# Building a minibinder around a glyoxalase-family leucine

A leucine on one of the target's strands sits in the middle of this binding site, with charged side chains around it. The target is a bacterial glyoxalase/fosfomycin resistance/dioxygenase domain-containing protein, and a 67-residue minibinder meets it mainly through a helix, a strand and the loop between them.

Target: MEQVLAVRPFVPAKDFEVSKRFYQALGFRISLENAEIAAMKLGGFGFILQNYYVEEWAGNFMMQLMVRDLDAWWRDTDPDKLAADFGTRPARAPAMQPWGLRVGYIVDPSGVLWHVAEAAF

Starting binder: QRKFSKNGPTVEYPKGAIADPSKVLQLLTLAEVHDSEIYNEQNPDGTVTIEAESEEILEKVKEILDQ

All the structures and binding outcomes here are computational estimates, and none has been measured. Each variant is made from, and compared with, the best design so far, called the template.

## The rim of the site and the connecting loop

Binder Pro21, in the second helix, rests against target Glu36 and Ile37. Proline 21 to arginine: keep or toss?

Prediction: Either. Expected binding is about the same, and the template stays. Arginine preserves both contacts and adds a backbone hydrogen bond with target Glu36, to no evident benefit.

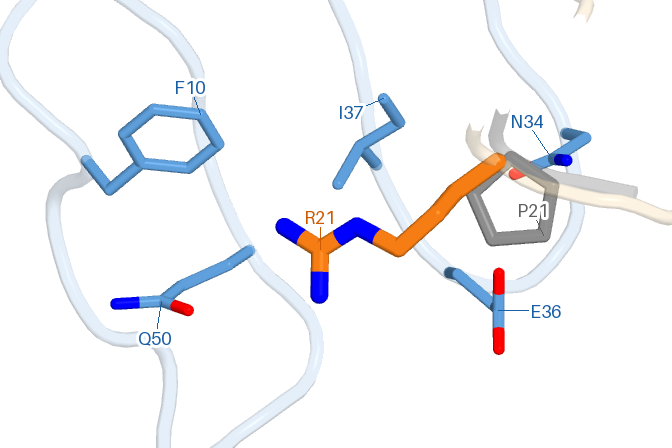
Proline 21 to arginine, with the old side chain gray, the new one orange, and target residues including Glu36 and Ile37 blue. Throughout, dashed lines are the polar contacts of just the one model drawn; the text goes by what most predictions agree on, which may be fewer bonds.

In the binder's connecting loop, Glu37 forms a salt bridge with target Arg29, and Ile38 touches target Leu32. Does changing glutamate 37 to arginine and isoleucine 38 to glutamate make modelled binding tighter or looser?

Prediction: Far looser. No reliable bound arrangement emerges. Putting a positive charge beside an arginine could be responsible, as could pressing a carboxylate against a leucine.

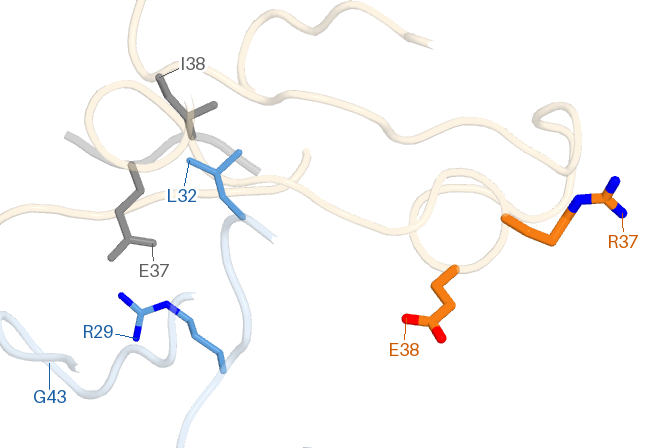
Glutamate 37 to arginine and isoleucine 38 to glutamate, overlaid on the earlier pose near target Arg29 and Leu32.

Binder Gly16 and Gln42 have no consistent contact with the target. Will the target be bound less tightly after glycine 16 to glutamate and glutamine 42 to isoleucine?

Prediction: No, more tightly, and this becomes the template. Binder Ile42 only grazes target Glu33, Glu16 finds no partner, and binder Gln1 leaves target Gln24. These contacts do not explain the gain.

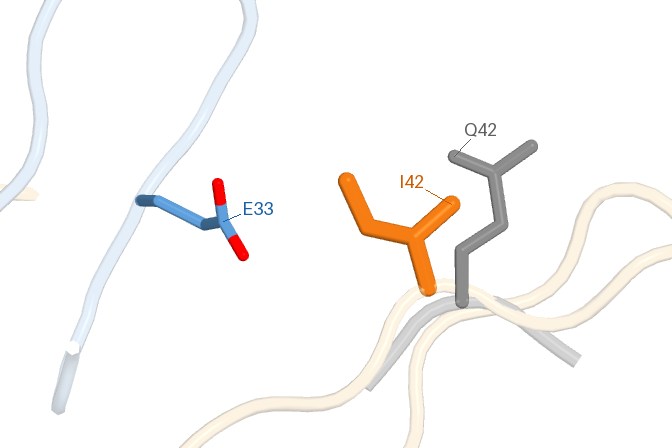
Glutamine 42 to isoleucine, beside target Glu33.

Binder Asn7 makes no lasting target contact, while Ala19 has a backbone hydrogen bond to target Asn34. Asparagine 7 to arginine with alanine 19 to serine: gain, loss, or wash?

Prediction: Wash, so the template stands. Binder Arg7 stays out of the interface, and serine keeps the hydrogen bond, as one might expect of a backbone interaction.

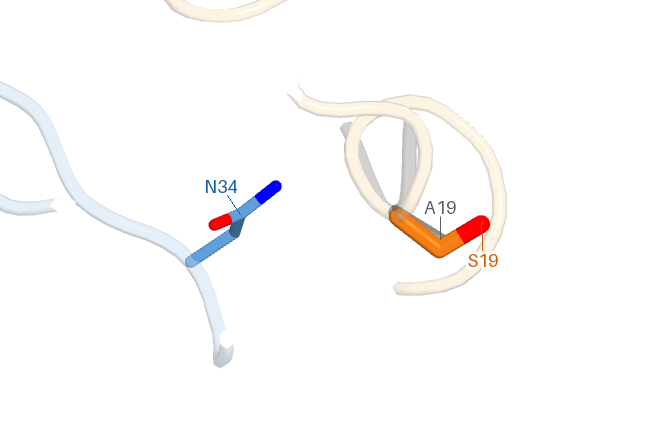
Alanine 19 to serine, beside target Asn34.

Binder Ile38 leans on target Leu32, and binder Val48 lies outside the interface. Isoleucine 38 to threonine with valine 48 to isoleucine: keep or toss?

Prediction: Toss; computed binding worsens. Threonine still reaches target Leu32, and the new isoleucine has no target partner. A smaller, more polar residue may cover the leucine less well, though either change could be at fault.

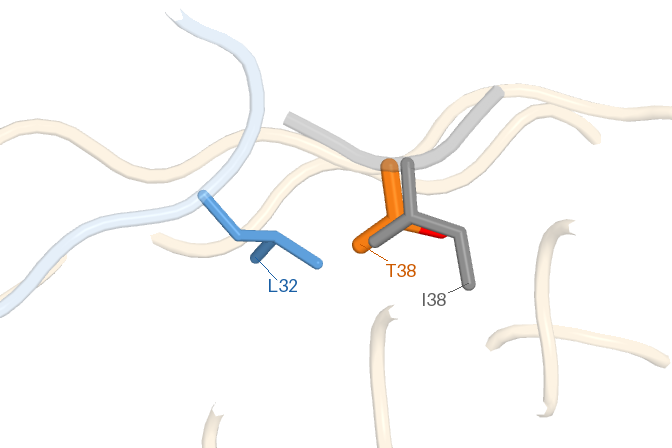
Isoleucine 38 to threonine, beside target Leu32.

Binder Ser54 sits in another loop, away from the target. Would serine 54 to aspartate bind more tightly or more loosely than the template?

Prediction: Neither; it should bind about as well. Aspartate makes no target contact either, and is not carried forward.

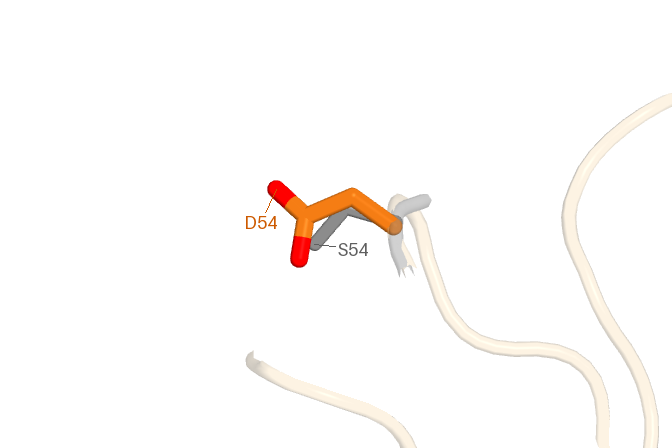
Serine 54 to aspartate, with no target residue near enough to draw.

## Along the second helix

Binder Asp20 brushes target Asn34, and binder Glu32 forms a salt bridge with target Arg8. Will binding weaken after aspartate 20 to asparagine and glutamate 32 to proline?

Prediction: Yes, it weakens. Binder Asn20 keeps its light contact, but Pro32 only skims target Leu5 and Arg8, and binder Leu28 and Thr29 lose that arginine too. New backbone hydrogen bonds to target Arg8, Ser31 and Lys41 apparently cannot compensate. Proline removes a charge and may also distort the helix.

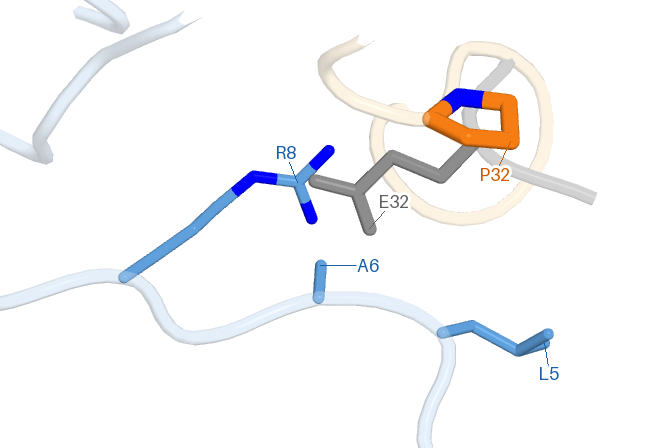
Glutamate 32 to proline, near target Leu5, Ala6 and Arg8.

Binder Val24 nestles among target Leu32, Glu33, Asn34 and Ile37, and binder Ile38 shares that leucine. A quick check on valine 24 to phenylalanine with isoleucine 38 to threonine: gain, loss, or wash?

Prediction: A large loss. The binder can no longer be placed with confidence. The threonine also appears in an earlier, milder loss, which suggests that the aromatic ring adds trouble by crowding a valine-sized space.

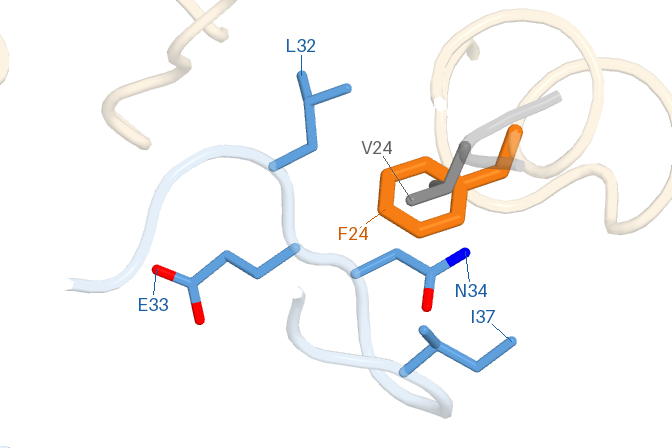
Valine 24 to phenylalanine, among target Leu32, Glu33, Asn34 and Ile37.

Binder Ala19 has its backbone bond to target Asn34, and Pro21 lies against target Glu36 and Ile37. Alanine 19 to valine with proline 21 to tryptophan: keep or toss?

Prediction: Toss; expected binding is much worse. The backbone bond survives, while tryptophan touches target Phe10 and Ile37 and gives up Glu36. Since arginine is tolerated here, proline itself seems dispensable. The rigid ring may fit badly, or the branched valine may disturb the binder's first helix.

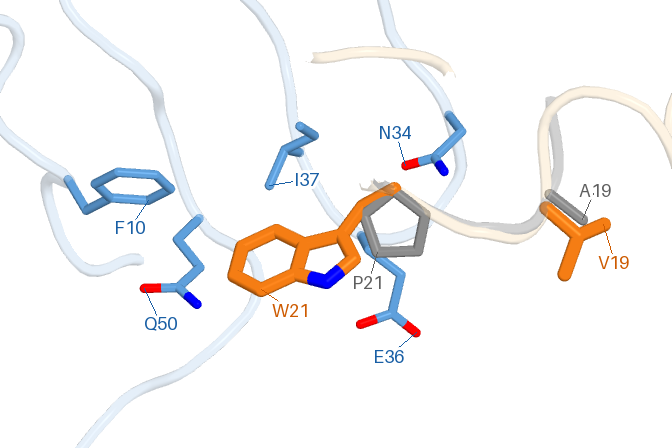
Alanine 19 to valine and proline 21 to tryptophan, near target Phe10, Asn34, Glu36 and Ile37.

Binder Leu27 touches target Leu32, and binder Glu32 pairs with target Arg8. Is the grip tighter or looser with leucine 27 to isoleucine and glutamate 32 to lysine?

Prediction: Looser. Isoleucine retains the leucine contact, but lysine settles against target Leu5. Target Arg8 loses both the salt bridge and its hydrogen bond with binder Thr29. Charge reversal is the likelier cause, even though binder Glu37 gains a bridge to target Lys41.

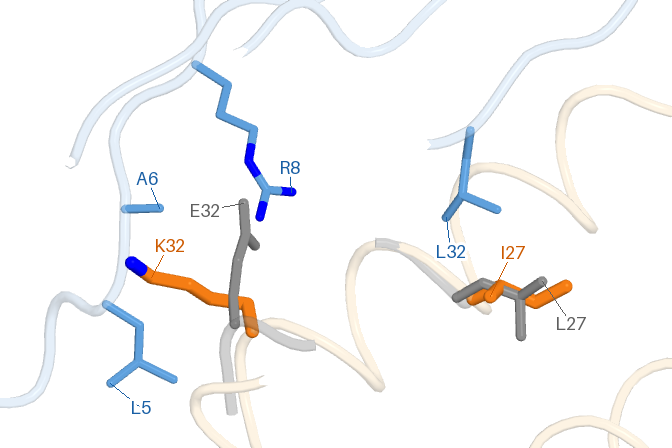
Leucine 27 to isoleucine and glutamate 32 to lysine, near target Leu5, Arg8 and Leu32.

Glutamate 32 to aspartate shortens the binder's partner for target Arg8 by one carbon. Will the target be held less tightly?

Prediction: No, more tightly, and aspartate enters the template. It keeps the salt bridge and also meets target Leu5, although binder Thr29 loses its bond to target Arg8. The shorter acid may hold its charge in place with less flexibility to give up.

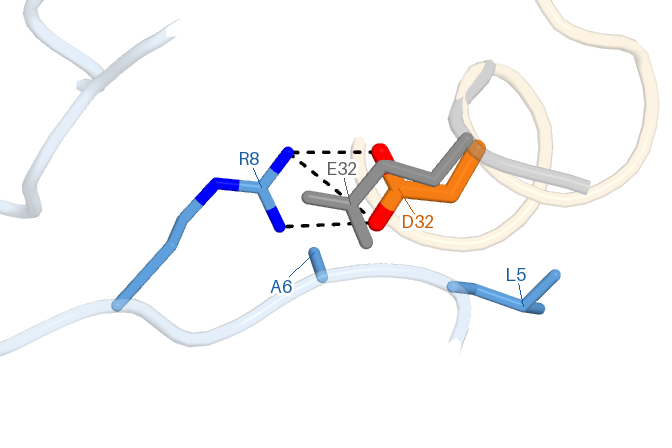
Glutamate 32 to aspartate, near target Leu5, Ala6 and Arg8.

## Where helix and strand share the target

Binder Leu28 contacts target Arg8, Leu32, Ala39 and Ile48. Binder Asn40 pairs backbone to backbone with target Ser31, touches target Leu32 and hydrogen-bonds to the backbone of target Glu33. Leucine 28 to isoleucine with asparagine 40 to tyrosine: gain, loss, or wash?

Prediction: A heavy loss. The variant yields no trustworthy complex. Isoleucine branches closer to the backbone, and tyrosine is probably too long to copy asparagine's hydrogen bond, so either could spoil the fit.

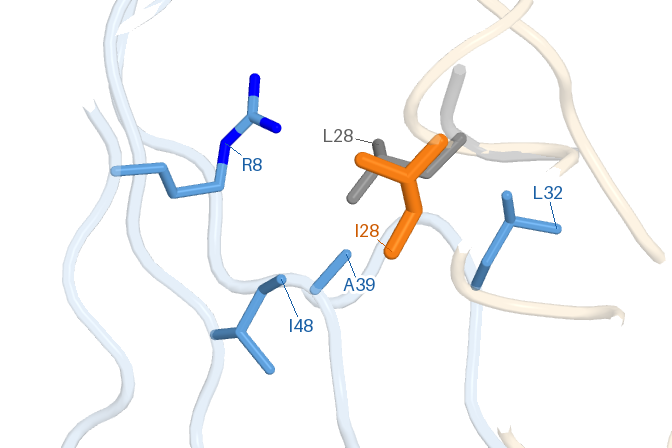
Leucine 28 to isoleucine, among target Arg8, Leu32, Ala39 and Ile48.

Binder Leu27 helps cover target Leu32, while binder Glu37 pairs with target Arg29. Leucine 27 to serine with glutamate 37 to lysine: keep or toss?

Prediction: Toss; modelled binding falls sharply. Serine hardly reaches the leucine and lysine has no stable partner, though binder Ile18 now rests on target Asn34. Lost hydrophobic cover and reversed charge could both contribute.

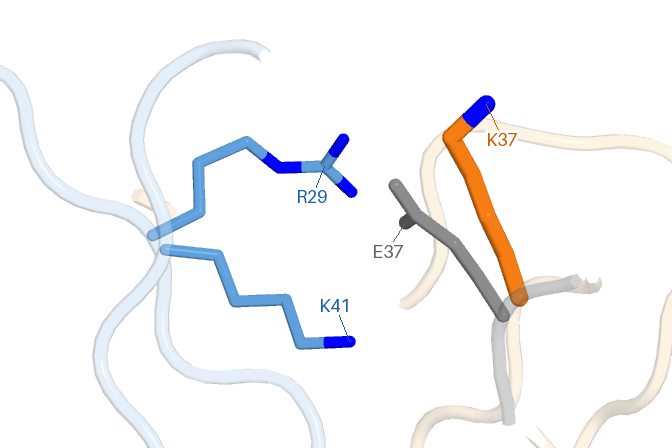
Glutamate 37 to lysine, near target Arg29 and Lys41.

On the binder's strand, Tyr39 lies against target Ser31. Would tyrosine 39 to phenylalanine bind more tightly or more loosely?

Prediction: Neither, and the template is unchanged. The ring touches target Arg29 as well as Ser31, and the missing hydroxyl appears to matter little.

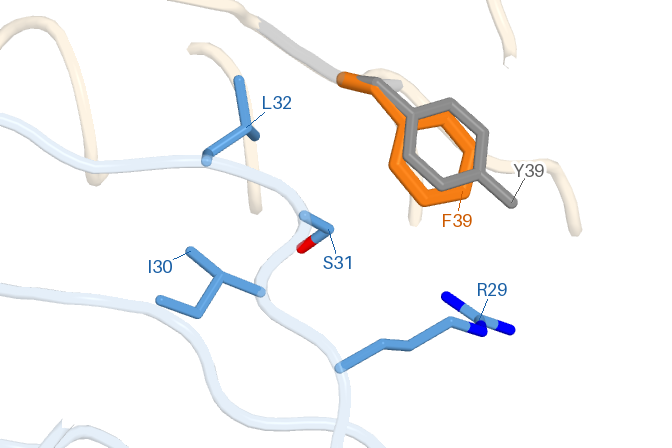
Tyrosine 39 to phenylalanine, near target Arg29 and Ser31.

The next variant changes glycine 8 to asparagine, at a binder loop position with no regular target contact, and tyrosine 39 to leucine, beside target Ser31. Will binding be weaker?

Prediction: No, stronger, and both changes join the template. Leucine keeps the Ser31 contact and asparagine adds none. An aromatic ring seems unnecessary, but the contacts leave the improvement unexplained.

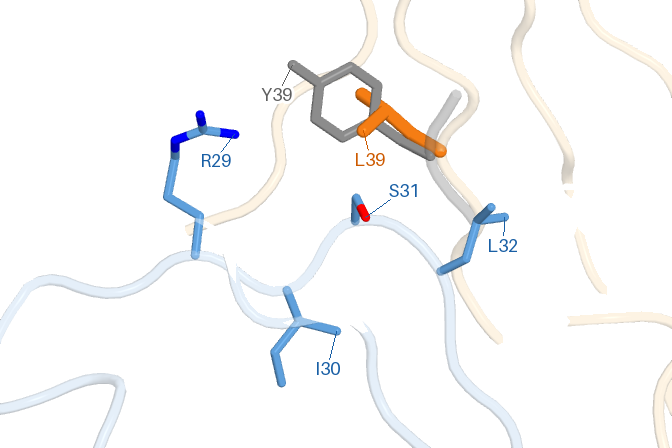
Tyrosine 39 to leucine, near target Arg29 and Ser31.

Binder Asp32 touches target Leu5 and bridges to Arg8, and binder Ile38 sits on target Leu32. Aspartate 32 to isoleucine with isoleucine 38 to methionine: gain, loss, or wash?

Prediction: A large loss. Binder Ile32 contacts target Leu5, Ala6 and Arg8 but cannot form a salt bridge. Methionine keeps target Leu32 and adds a backbone bond to Ser31, yet binder Leu27 and Leu28 lose target Leu32 and Arg8, respectively. The missing charge and shifted packing are both plausible causes.

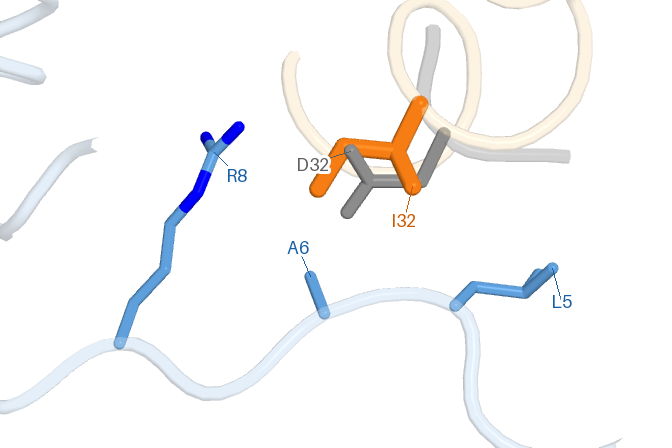
Aspartate 32 to isoleucine, near target Leu5, Ala6 and Arg8.

Binder Pro21 meets target Glu36 and Ile37, while binder Asp32 engages target Leu5 and Arg8. Proline 21 to methionine with aspartate 32 to glutamate: keep or toss?

Prediction: Toss; expected binding worsens. Methionine keeps proline's contacts and adds a backbone bond to target Glu36, but glutamate only grazes target Ala6 and Arg8. Binder Asp20 approaches the like-charged target Glu36, and binder Glu37 loses its bridge to target Lys41. This fits the earlier preference for aspartate, though methionine may share the blame.

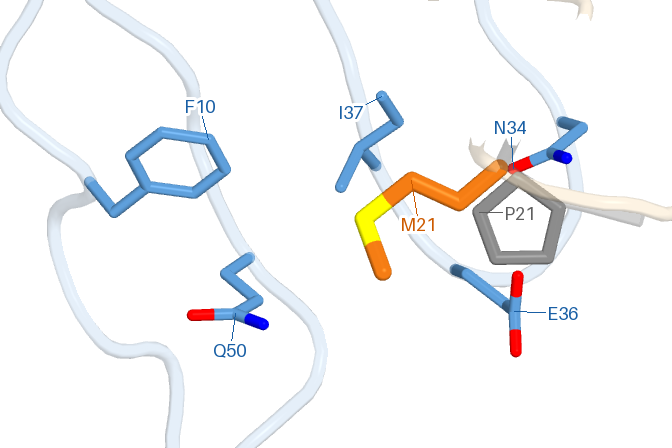
Proline 21 to methionine, near target Glu36 and Ile37.

Binder His34 has no settled target contact, and Leu39 rests on target Ser31. Do histidine 34 to glutamate and leucine 39 to glutamine tighten or loosen binding?

Prediction: They tighten it, and both are kept. Glutamine stays on target Ser31 and adds a hydrogen bond to Arg29, while binder Arg2 gains contact with target Glu33. The new bond is a plausible reason, but binder Glu34 could help despite having no direct partner.

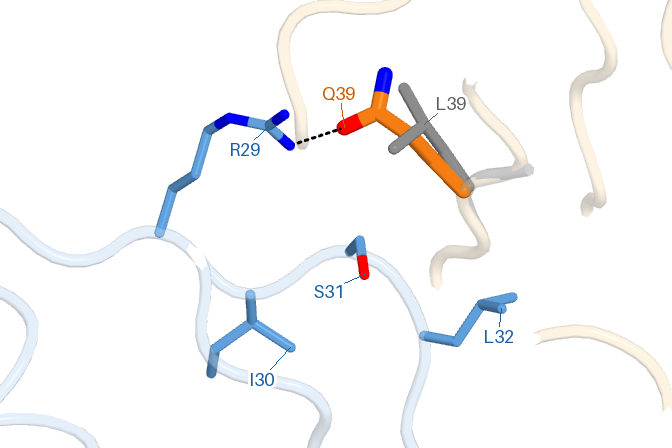
Leucine 39 to glutamine, near target Arg29 and Ser31.

## The whole interface

That last variant is the best overall, with far better predicted binding than the start. It carries Asn8, Glu16, Asp32, Glu34, Gln39 and Ile42.

Final binder: QRKFSKNNPTVEYPKEAIADPSKVLQLLTLADVEDSEIQNEINPDGTVTIEAESEEILEKVKEILDQ

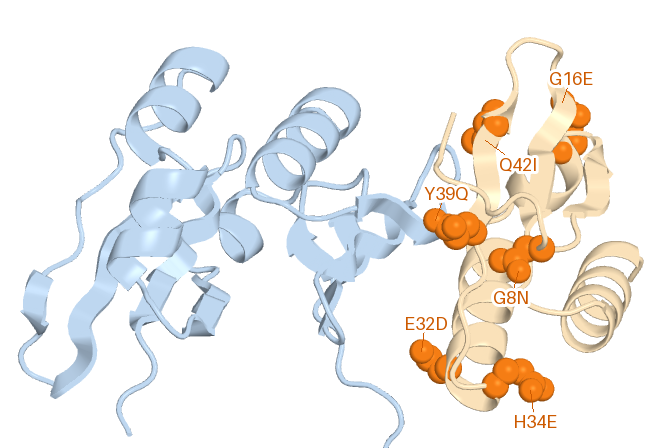
The final complex, with the target pale blue, the binder pale orange and the side chains that differ from the start as orange spheres.

The predictions favor a close aliphatic cover for target Leu32, supplied by binder Val24, Leu27, Leu28 and Ile38, with binder Pro21 and Leu25 extending onto target Ile37. Hydrogen bonds border this patch: binder Asn40 holds the backbone of target Ser31 and Glu33, and binder Ile18 and Ala19 make backbone bonds to target Asn34.

Around that core, they favor complementary charges. The clearest case is a short acid at binder position 32, facing target Arg8. Binder Glu37 pairs with target Arg29 and Lys41, and binder Arg2 with target Glu33. Binder position 39 accepts several side chains, with glutamine offering target Arg29 a hydrogen bond.

The warnings come from paired changes, so they are less certain for any one residue. The predictions argue against removing the acids at binder positions 32 and 37, placing polar residues at 27 or 38, and fitting large aromatic rings at 21, 24 or 40.